The target is a bacterial GIY-YIG domain-containing protein.

Target sequence: MLPGAVSGAWVVYMVCCRDGTLYTGATNHLERRLATHNRGRGAAYTRARLPVTLVWSEPAVDRSAALRREAALKRLSRAAKLRLVHQASNDPGSN

Starting antibody Fv, with heavy (HC) and light (LC) chains each numbered sequentially: VH: QITLKESGPTLVKPTQTLTLTCTVSGFSLTEYHVHWIRQPPGKALEWLGVIRMFGQKFYNAAFMSRLTITKDNSKNQVVLTMNNMDPVDTATYYCARNEVGESGLPYWGQGTLVTVSS VL: DIQMTQSPSSLSASVGDRVTITCKASQDVSKYLAWYQQKPGKAPKLLIYDASNRYTGVPDRFSGSGYGTDFTFTISSLQPEDIATYFCQQSSGYTDTFGQGTKLEIK

A model of the two together, with the target as the first chain:
């Protein structure tokens, strides 16, 4: 189970979009946030690239920490993001 | 050079299970989605499904009860399994790769004709 | 599933003619519409992605337009080598759908 499945805990996460691009976000309600994305009510980036699937997450101690980490991850190259997801060995559900 | 190549049996009897392998080169299966598409002789393309770079799978509803797509990233192989084959499933089967950030499928295998008959 | 309906199913035209093929989606697919050319015995070749963008190496006589449910593919001046079947494909959601194809012949 990925970090952030429990409501209220802050996480930083990445989703894989329909077109293979990666989107980084932060939230304290990960399951709800993913559903919001896939209903087309999320960020403009993901609204244009549905559906999205969760591929990585990381807990944060509070909102400020989550936002700082989110900003840092957004600056990573695609190759660096892919390495991060791959190294975590997360499988966000069997497929 | 980016390549995809479908391999497997060319003749299958009704009720048997078809297994096709798409072997890829020039790219990593951890970075791109691979789709399966088929085309009955003289007919339209039918999208079967996709396995995404992180392993998520989505299938055409008409086939999902008997269709499975899997992959082995280290072997550069994507595998299509289709149960309970019928003569109407006779088609050329293709695998194809997406391009990141774009719609459409710019890279296709040459296709393999699978005939289902007694 | 989103249905894609192409029109016409076949057509015949002369070299130099402007050719137009349409696709209609049963639901809004935004710009996520591609056009392919397929010659006999060959895999489809991507011509247009995201409704209007020519893929690399595609001649500029091929163009696409549209958004939402109604899409148009145009060959501005038909050439002999353009004999093929043309397909549209939507990829706006969990699953993709191809149109039934348009067979194009030269008179």
């Amino acid at each position: 189970m990925l970090p952030g499945a429990v409501s209220g805990a802050w996480v930083v996460y990445m989703v894989c979009c329909r077109d293979g691009t990666l989107y980084t976000g932060a939230t304290n309600h990960l399951e709800r946030r993913l559903a919001t994305h896939n209903r087309g009510r999320g960020a403009a980036y993901t609204r244009a690239r549905l559906p999205v699937t969760l591929v990585w997450s990381e807990p944060a101690v509070d909102r400020s920490a989550a936002l700082r980490r989110e900003a840092a991850l957004k600056r990573l190259s695609r190759a660096a993001k892919l390495r991060l997801v791959h190294q975590a060995s997360n499988d966000p559900g069997s497929n | 050079q980016i390549t995809l190549k479908e391999s497997g049996p060319t003749l299958v009897k009704p009720t048997q299970t078809l297994t096709l392998t798409c072997t890829v080169s020039g790219f990593s299966l951890t970075e791109y989605h691979v789709h399966w598409i088929r085309q009955p002789p003289g007919k339209a393309l039918e999208w079967l499904g996709v396995i995404r770079m992180f392993g998520q799978k989505f299938y055409n509803a008409a086939f999902m009860s008997r269709l499975t797509i899997t992959k082995d990233n280290s072997k550069n192989q994507v595998v299509l399994t289709m149960n309970n084959m019928d003569p109407v499933d006779t088609a050329t089967y293709y695998c194809a790769r997406n391009e990141v950030g774009e719609s459409g499928l710019p890279y296709w295998g040459q296709g393999t004709l699978v005939t289902v008959s007694s | 599933d989103i249905q894609m309906t192409q029109s016409p199913s076949s057509l015949s035209a002369s070299v130099g003619d402007r050719v137009t093929i349409t696709c209609k989606a049963s639901q809004d697919v935004s710009k996520y519409l591609a056009w392919y050319q397929q010659k006999p015995g060959k895999a489809p070749k991507l011509l247009i992605y995201d409704a209007s963008n020519r893929y690399t190496g595609v001649p500029d006589r091929f163009s696409g337009s549209g958004y939402g449910t109604d899409f148009t593919f145009t060959i501005s001046s038909l050439q002999p080598e353009d004999i093929a079947t043309y397909f549209c494909q939507q990829s706006s959601g969990y699953t993709d759908t191809f149109g039934q194809g348009t067979k194009l012949e030269i008179k």

All structures and outcomes here are computed predictions, untested by experiment.

The first design makes the mutation HC N98E, replacing an asparagine that only grazes target D19 and G20. Predicted binding is essentially unchanged, so the start remains the running best. HC E98 and LC D96 both gain salt bridges to target R18, but HC R52 loses its hydrogen bond to the target P51 backbone and sits close to R18's like charge. The gains and costs may cancel.

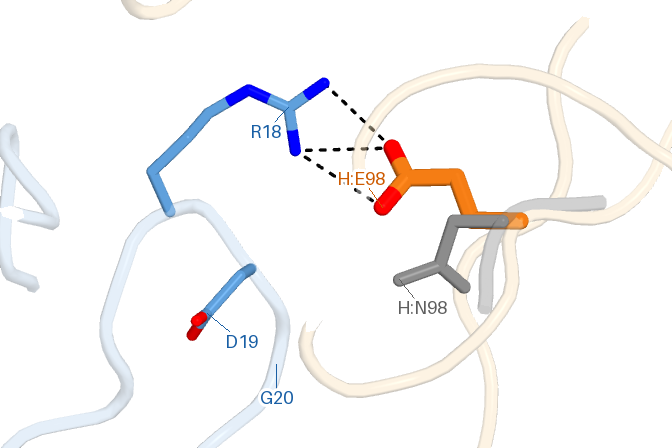
HC N98E beside target R18, D19 and G20, with the old side chain gray, the new one orange and target residues blue. In every panel, a dashed line is a polar contact in that particular model; a bond that most other predictions lack is treated as absent in the text.

Next come HC M53V, G101N and E102D with LC Y32D. HC M53 rests against target C16 and G20, HC G101 makes a backbone-to-backbone hydrogen bond with target D19, and HC E102 brushes that same aspartate. LC Y32 contacts target R18 and A48, hydrogen bonding to the latter's backbone. Predicted binding is far weaker. The antibody has no reliable placement, and no single mutation can be blamed.

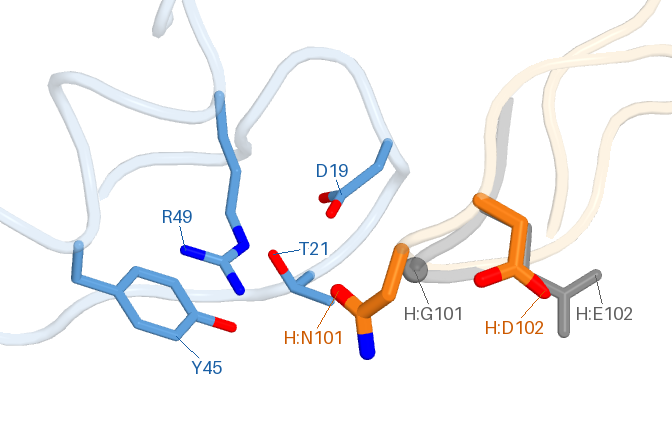
HC G101N and E102D, overlaid on the earlier pose, near target D19, T21, Y45 and R49.

Another design combines HC H33S and Q56T with LC G93L and Y94W. HC H33 hydrogen bonds to the target R18 backbone, and HC Q56 touches target T53. LC G93 skims target R18, L50 and P51, while LC Y94 leans on that proline. The modelled interaction gets much weaker, leaving no clear binding mode. Lost HC contacts or added LC bulk could be responsible.

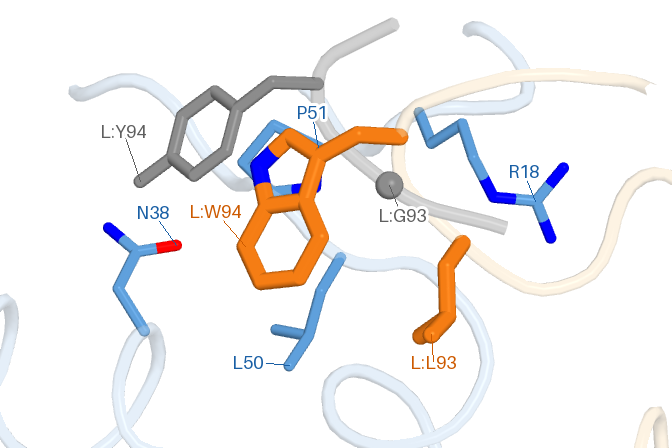
LC Y94W and G93L with target R18, N38, L50 and P51.

HC M53S and G101H are then paired with LC Y32D and G93W. The original HC residues meet target C16, D19 and G20, and the LC pair lies by target R18, A48, L50 and P51. This is a far poorer predicted binder. Its placement is uncertain, though large rings may fit badly where glycines sat, and both other mutations remove nonpolar surface.

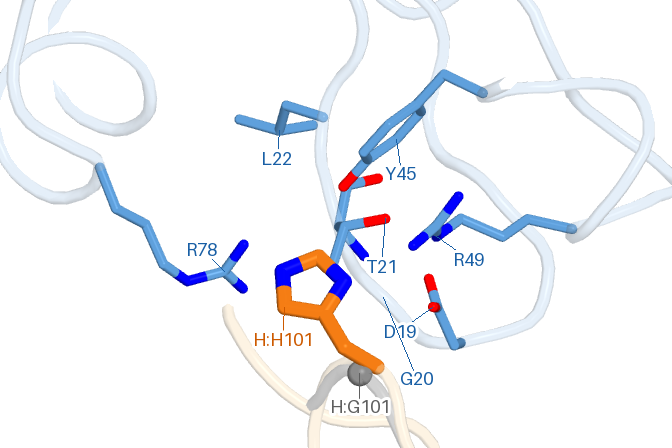
HC G101H, overlaid on the earlier pose, among target residues including D19, G20 and T21.

HC R52K exchanges one positive side chain for another, replacing the arginine that hydrogen bonds to the target P51 backbone. Predicted binding is reduced, and the complex has no dependable arrangement. Positive charge alone seems insufficient here, perhaps because lysine lacks arginine's broad, flat tip.

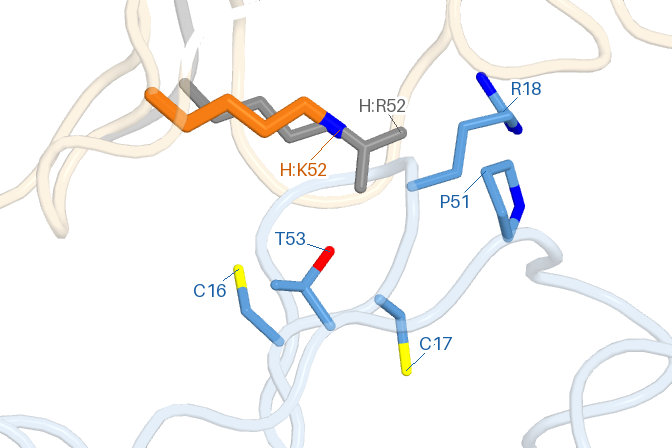
HC R52K beside target C16, C17, R18, P51 and T53.

HC R52E takes the same arginine by target P51 and reverses its charge. Predicted binding stays about level, and the mutation is not kept. The antibody docks differently, with HC E52 hydrogen bonding to target S77, so this says little about how glutamate suits the original site.

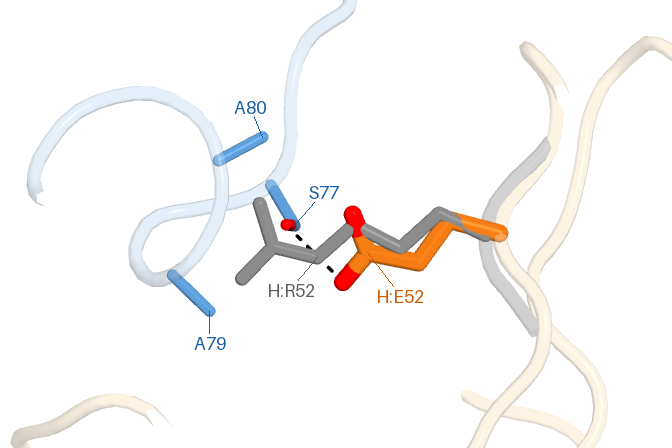
HC R52E near target S77, A79 and A80, with the old binder overlaid on the new pose.

HC F54W and Q56S change two nearby positions. HC F54 nestles among target C16, L22, V55, L82 and V85, and HC Q56 lies against target T53. Predicted binding is greatly reduced, with no trustworthy pose. Tryptophan may be too large for this hydrophobic patch, although shortening the glutamine could also matter.

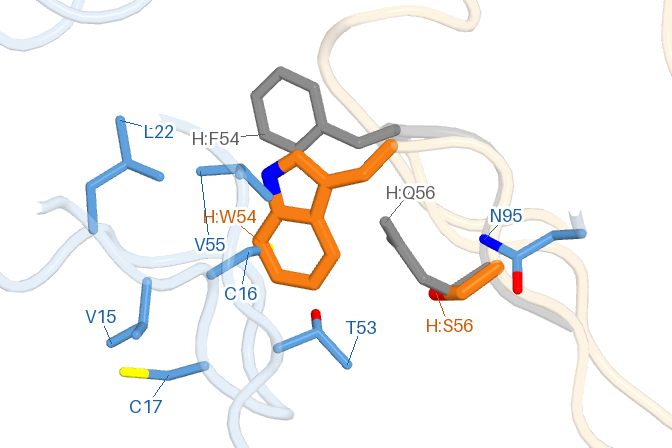
HC F54W and Q56S, overlaid on the earlier pose, near target C16, L22, T53 and V55.

The next design joins HC R52K and F54S to LC S92N and G93Y. The HC residues supply the bond to target P51 and the hydrophobic contact just described, while both LC residues lightly touch target R18 and L50. The modelled interaction gets far weaker, and its geometry is unresolved. Losing the phenyl ring plausibly adds to the harm lysine does alone.

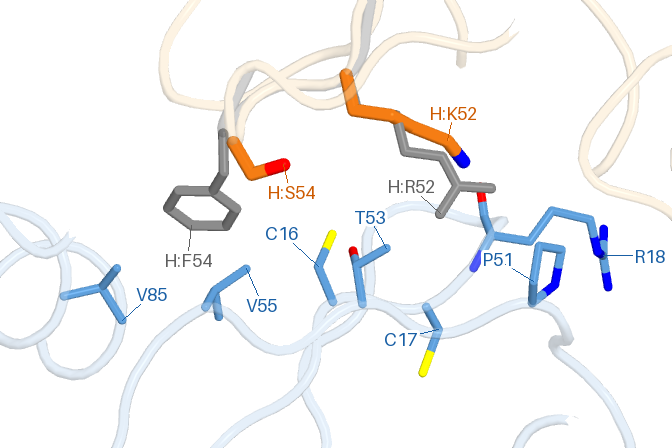
HC F54S and R52K, overlaid on the earlier pose, near target C16, P51, V55 and V85.

LC S91Q and G93Y follow. LC S91 hydrogen bonds through its backbone to target R18, and LC G93 sits at the edge of target R18, L50 and P51. Predicted binding is stronger, making this the running best. LC Q91 keeps the backbone bond, LC Y93 only brushes the target, and LC Y32 loses contact with target R18. LC Y94 gains a hydrogen bond to the target N38 backbone, so the benefit may come indirectly from how the loop settles.

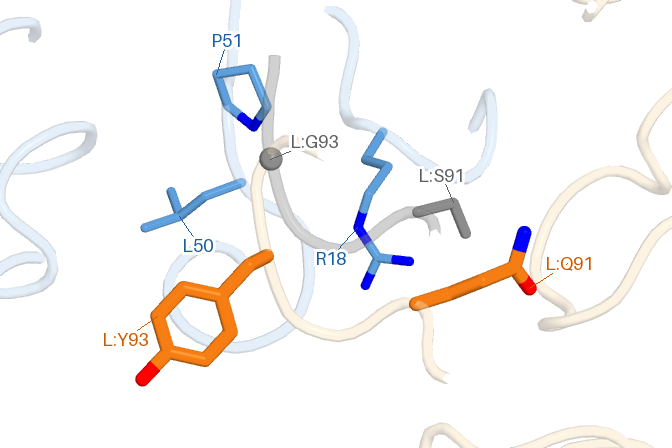
LC G93Y and S91Q with target R18, L50 and P51.

On this background, HC N98E replaces an asparagine that now hydrogen bonds to the target D19 backbone. The result is a poorer predicted binder. The glutamate again forms a salt bridge with target R18, and HC V100 gains contact with target G20, but these may not repay the lost hydrogen bond.

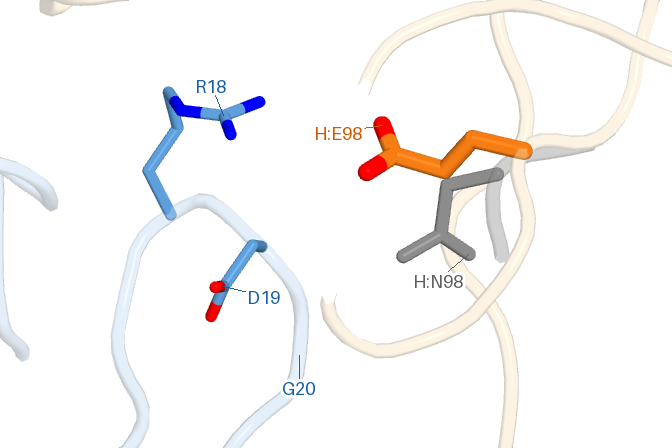
HC N98E with target R18, D19 and G20.

HC R52W replaces an arginine that, in the running best, lies against target R18 and P51 and hydrogen bonds to the backbones of target C16 and P51. Predicted binding is improved, and this becomes the running best. The tryptophan spreads across target C16, C17, R18, P51 and T53. Its broad ring probably suits this surface while removing a positive charge from beside target R18.

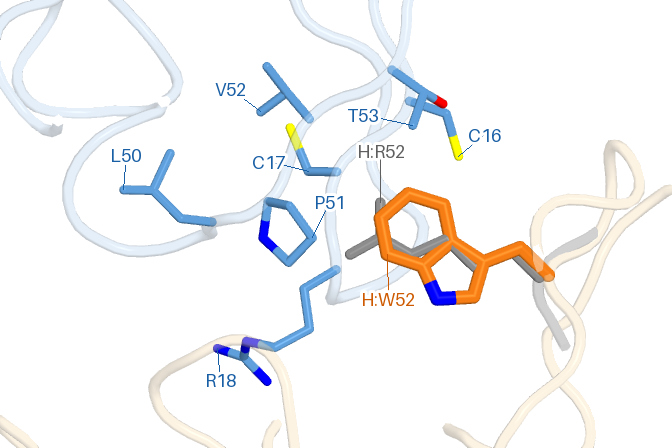
HC R52W with target C16, C17, R18, P51 and T53.

HC W52H, F58Q, N98D and V100G arrive together. Besides the tryptophan's footprint, they involve HC F58 against target P51, HC N98 lightly touching target D19 and G20, and HC V100 against target T21 and R78. Predicted binding is much weaker. No convincing pose emerges, possibly because so much nonpolar surface disappears at once.

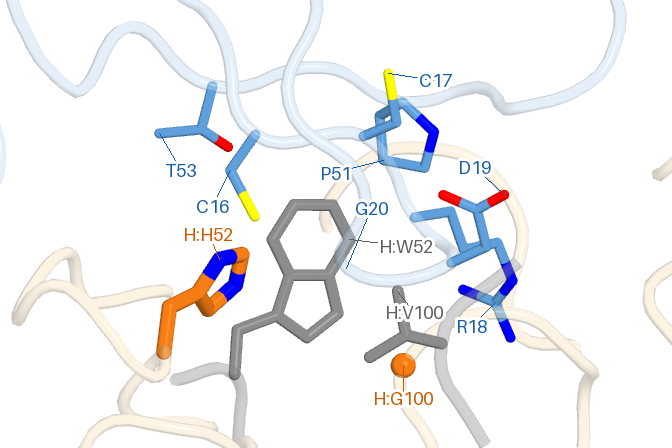
HC W52H and V100G near target C16, R18, G20 and P51.

LC Q91S restores the original serine at a position whose backbone bonds to target R18. Predicted binding is about the same, and the running best keeps glutamine. The bond survives, as expected for a main-chain contact. This suggests LC G93Y was the more useful half of the earlier pair.

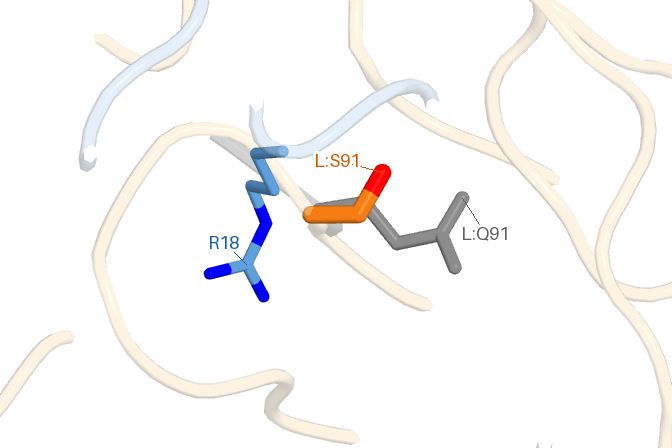
LC Q91S beside target R18.

HC W52H, F58Y and N98D are combined with LC Y94R. HC W52 covers the surface around target C16 and P51, HC F58 and LC Y94 also meet that proline, and HC N98 skims target D19 and G20. The design is a much poorer predicted binder, with no settled placement. Histidine may cover too little of the tryptophan's site, but its effect is not isolated.

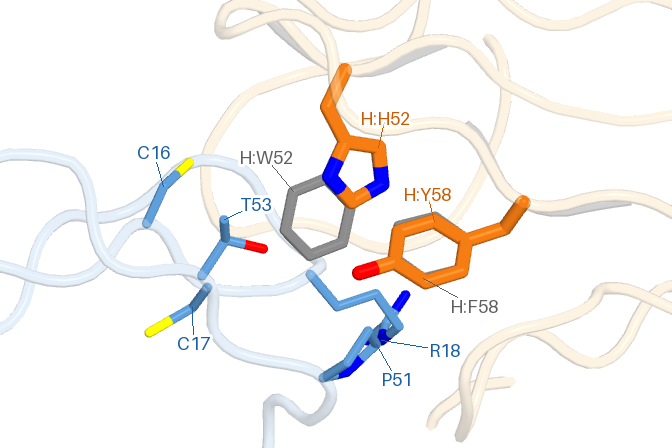
HC W52H and F58Y with target C16, C17, R18, P51 and T53.

Another combination is HC N98E and E102R with LC Q91S and Y94K. Both HC residues graze target D19, LC Q91 makes its backbone bond to target R18, and LC Y94 rests on target P51. The modelled interaction gets stronger, and all four mutations enter the running best. HC E98 forms a salt bridge with target R18, while HC R102 and LC S91 make only glancing contact. LC K94 and Y93 lie against target P51, which HC F58 releases, and HC V100 replaces HC H33 against target G20. The salt bridge may help, but HC N98E alone never improved predicted binding, so the credit belongs to the combination.

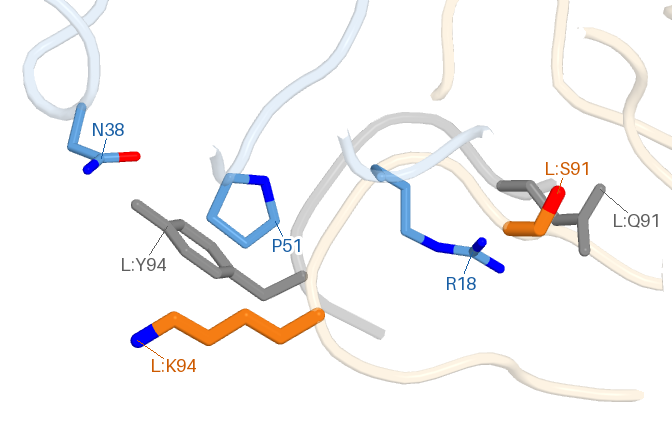
LC Y94K and Q91S near target R18, N38 and P51.

LC D96G removes an aspartate that also forms a salt bridge with target R18. Predicted binding is weaker, so the aspartate stays. Glycine makes no lasting target contact, and LC Y93 loses its backbone hydrogen bond to target R18. HC H33 and F58 regain contacts, apparently too little to replace the charge pairing.

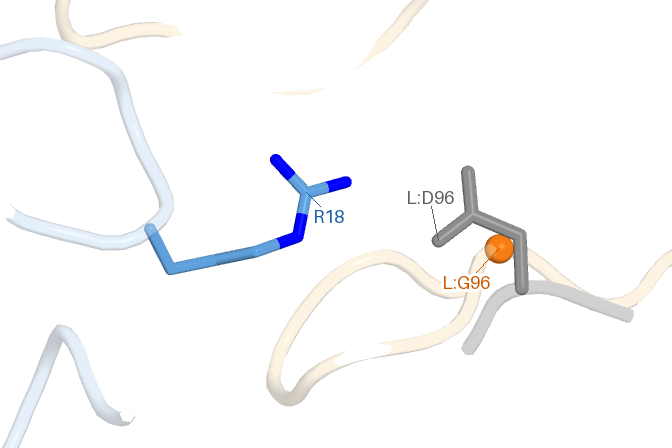
LC D96G beside target R18.

The best design overall carries HC R52W, N98E and E102R with LC G93Y and Y94K. It is a far better predicted binder than the start, with a confidently modelled interface.

Final sequence: VH: QITLKESGPTLVKPTQTLTLTCTVSGFSLTEYHVHWIRQPPGKALEWLGVIWMFGQKFYNAAFMSRLTITKDNSKNQVVLTMNNMDPVDTATYYCAREEVGRSGLPYWGQGTLVTVSS VL: DIQMTQSPSSLSASVGDRVTITCKASQDVSKYLAWYQQKPGKAPKLLIYDASNRYTGVPDRFSGSGYGTDFTFTISSLQPEDIATYFCQQSSYKTDTFGQGTKLEIK

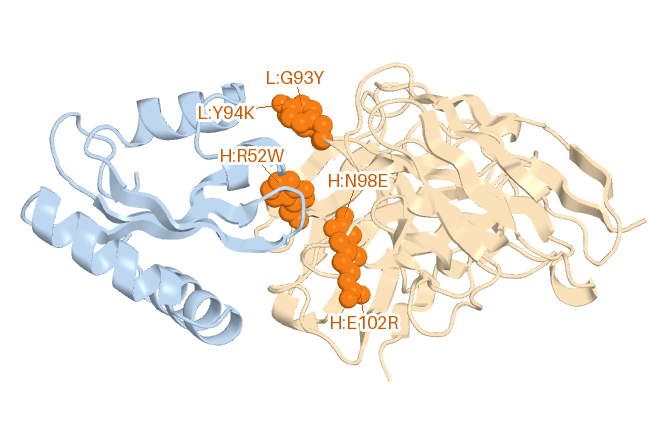
The final complex, with the target pale blue, the binder pale orange and side chains that differ from the start as orange spheres.

The predictions favor a binder that surrounds target R18 with acidic side chains at HC 98 and LC 96, supported by hydrogen bonds from HC H33 and the LC Y93 backbone. They also favor broad nonpolar contact: tryptophan at HC 52, phenylalanine at HC 54 against target C16, V55, L82 and V85, and tyrosine at LC 93 over target L50 and P51.

HC M53 and V100 add hydrophobic contacts, while HC G101 and LC Y32 hydrogen bond to the target backbone. These look worth keeping, although they, like HC F54 and H33, were only changed in groups. The predictions argue against lysine at HC 52, removing the LC 96 acid, and stripping several nonpolar contacts at once.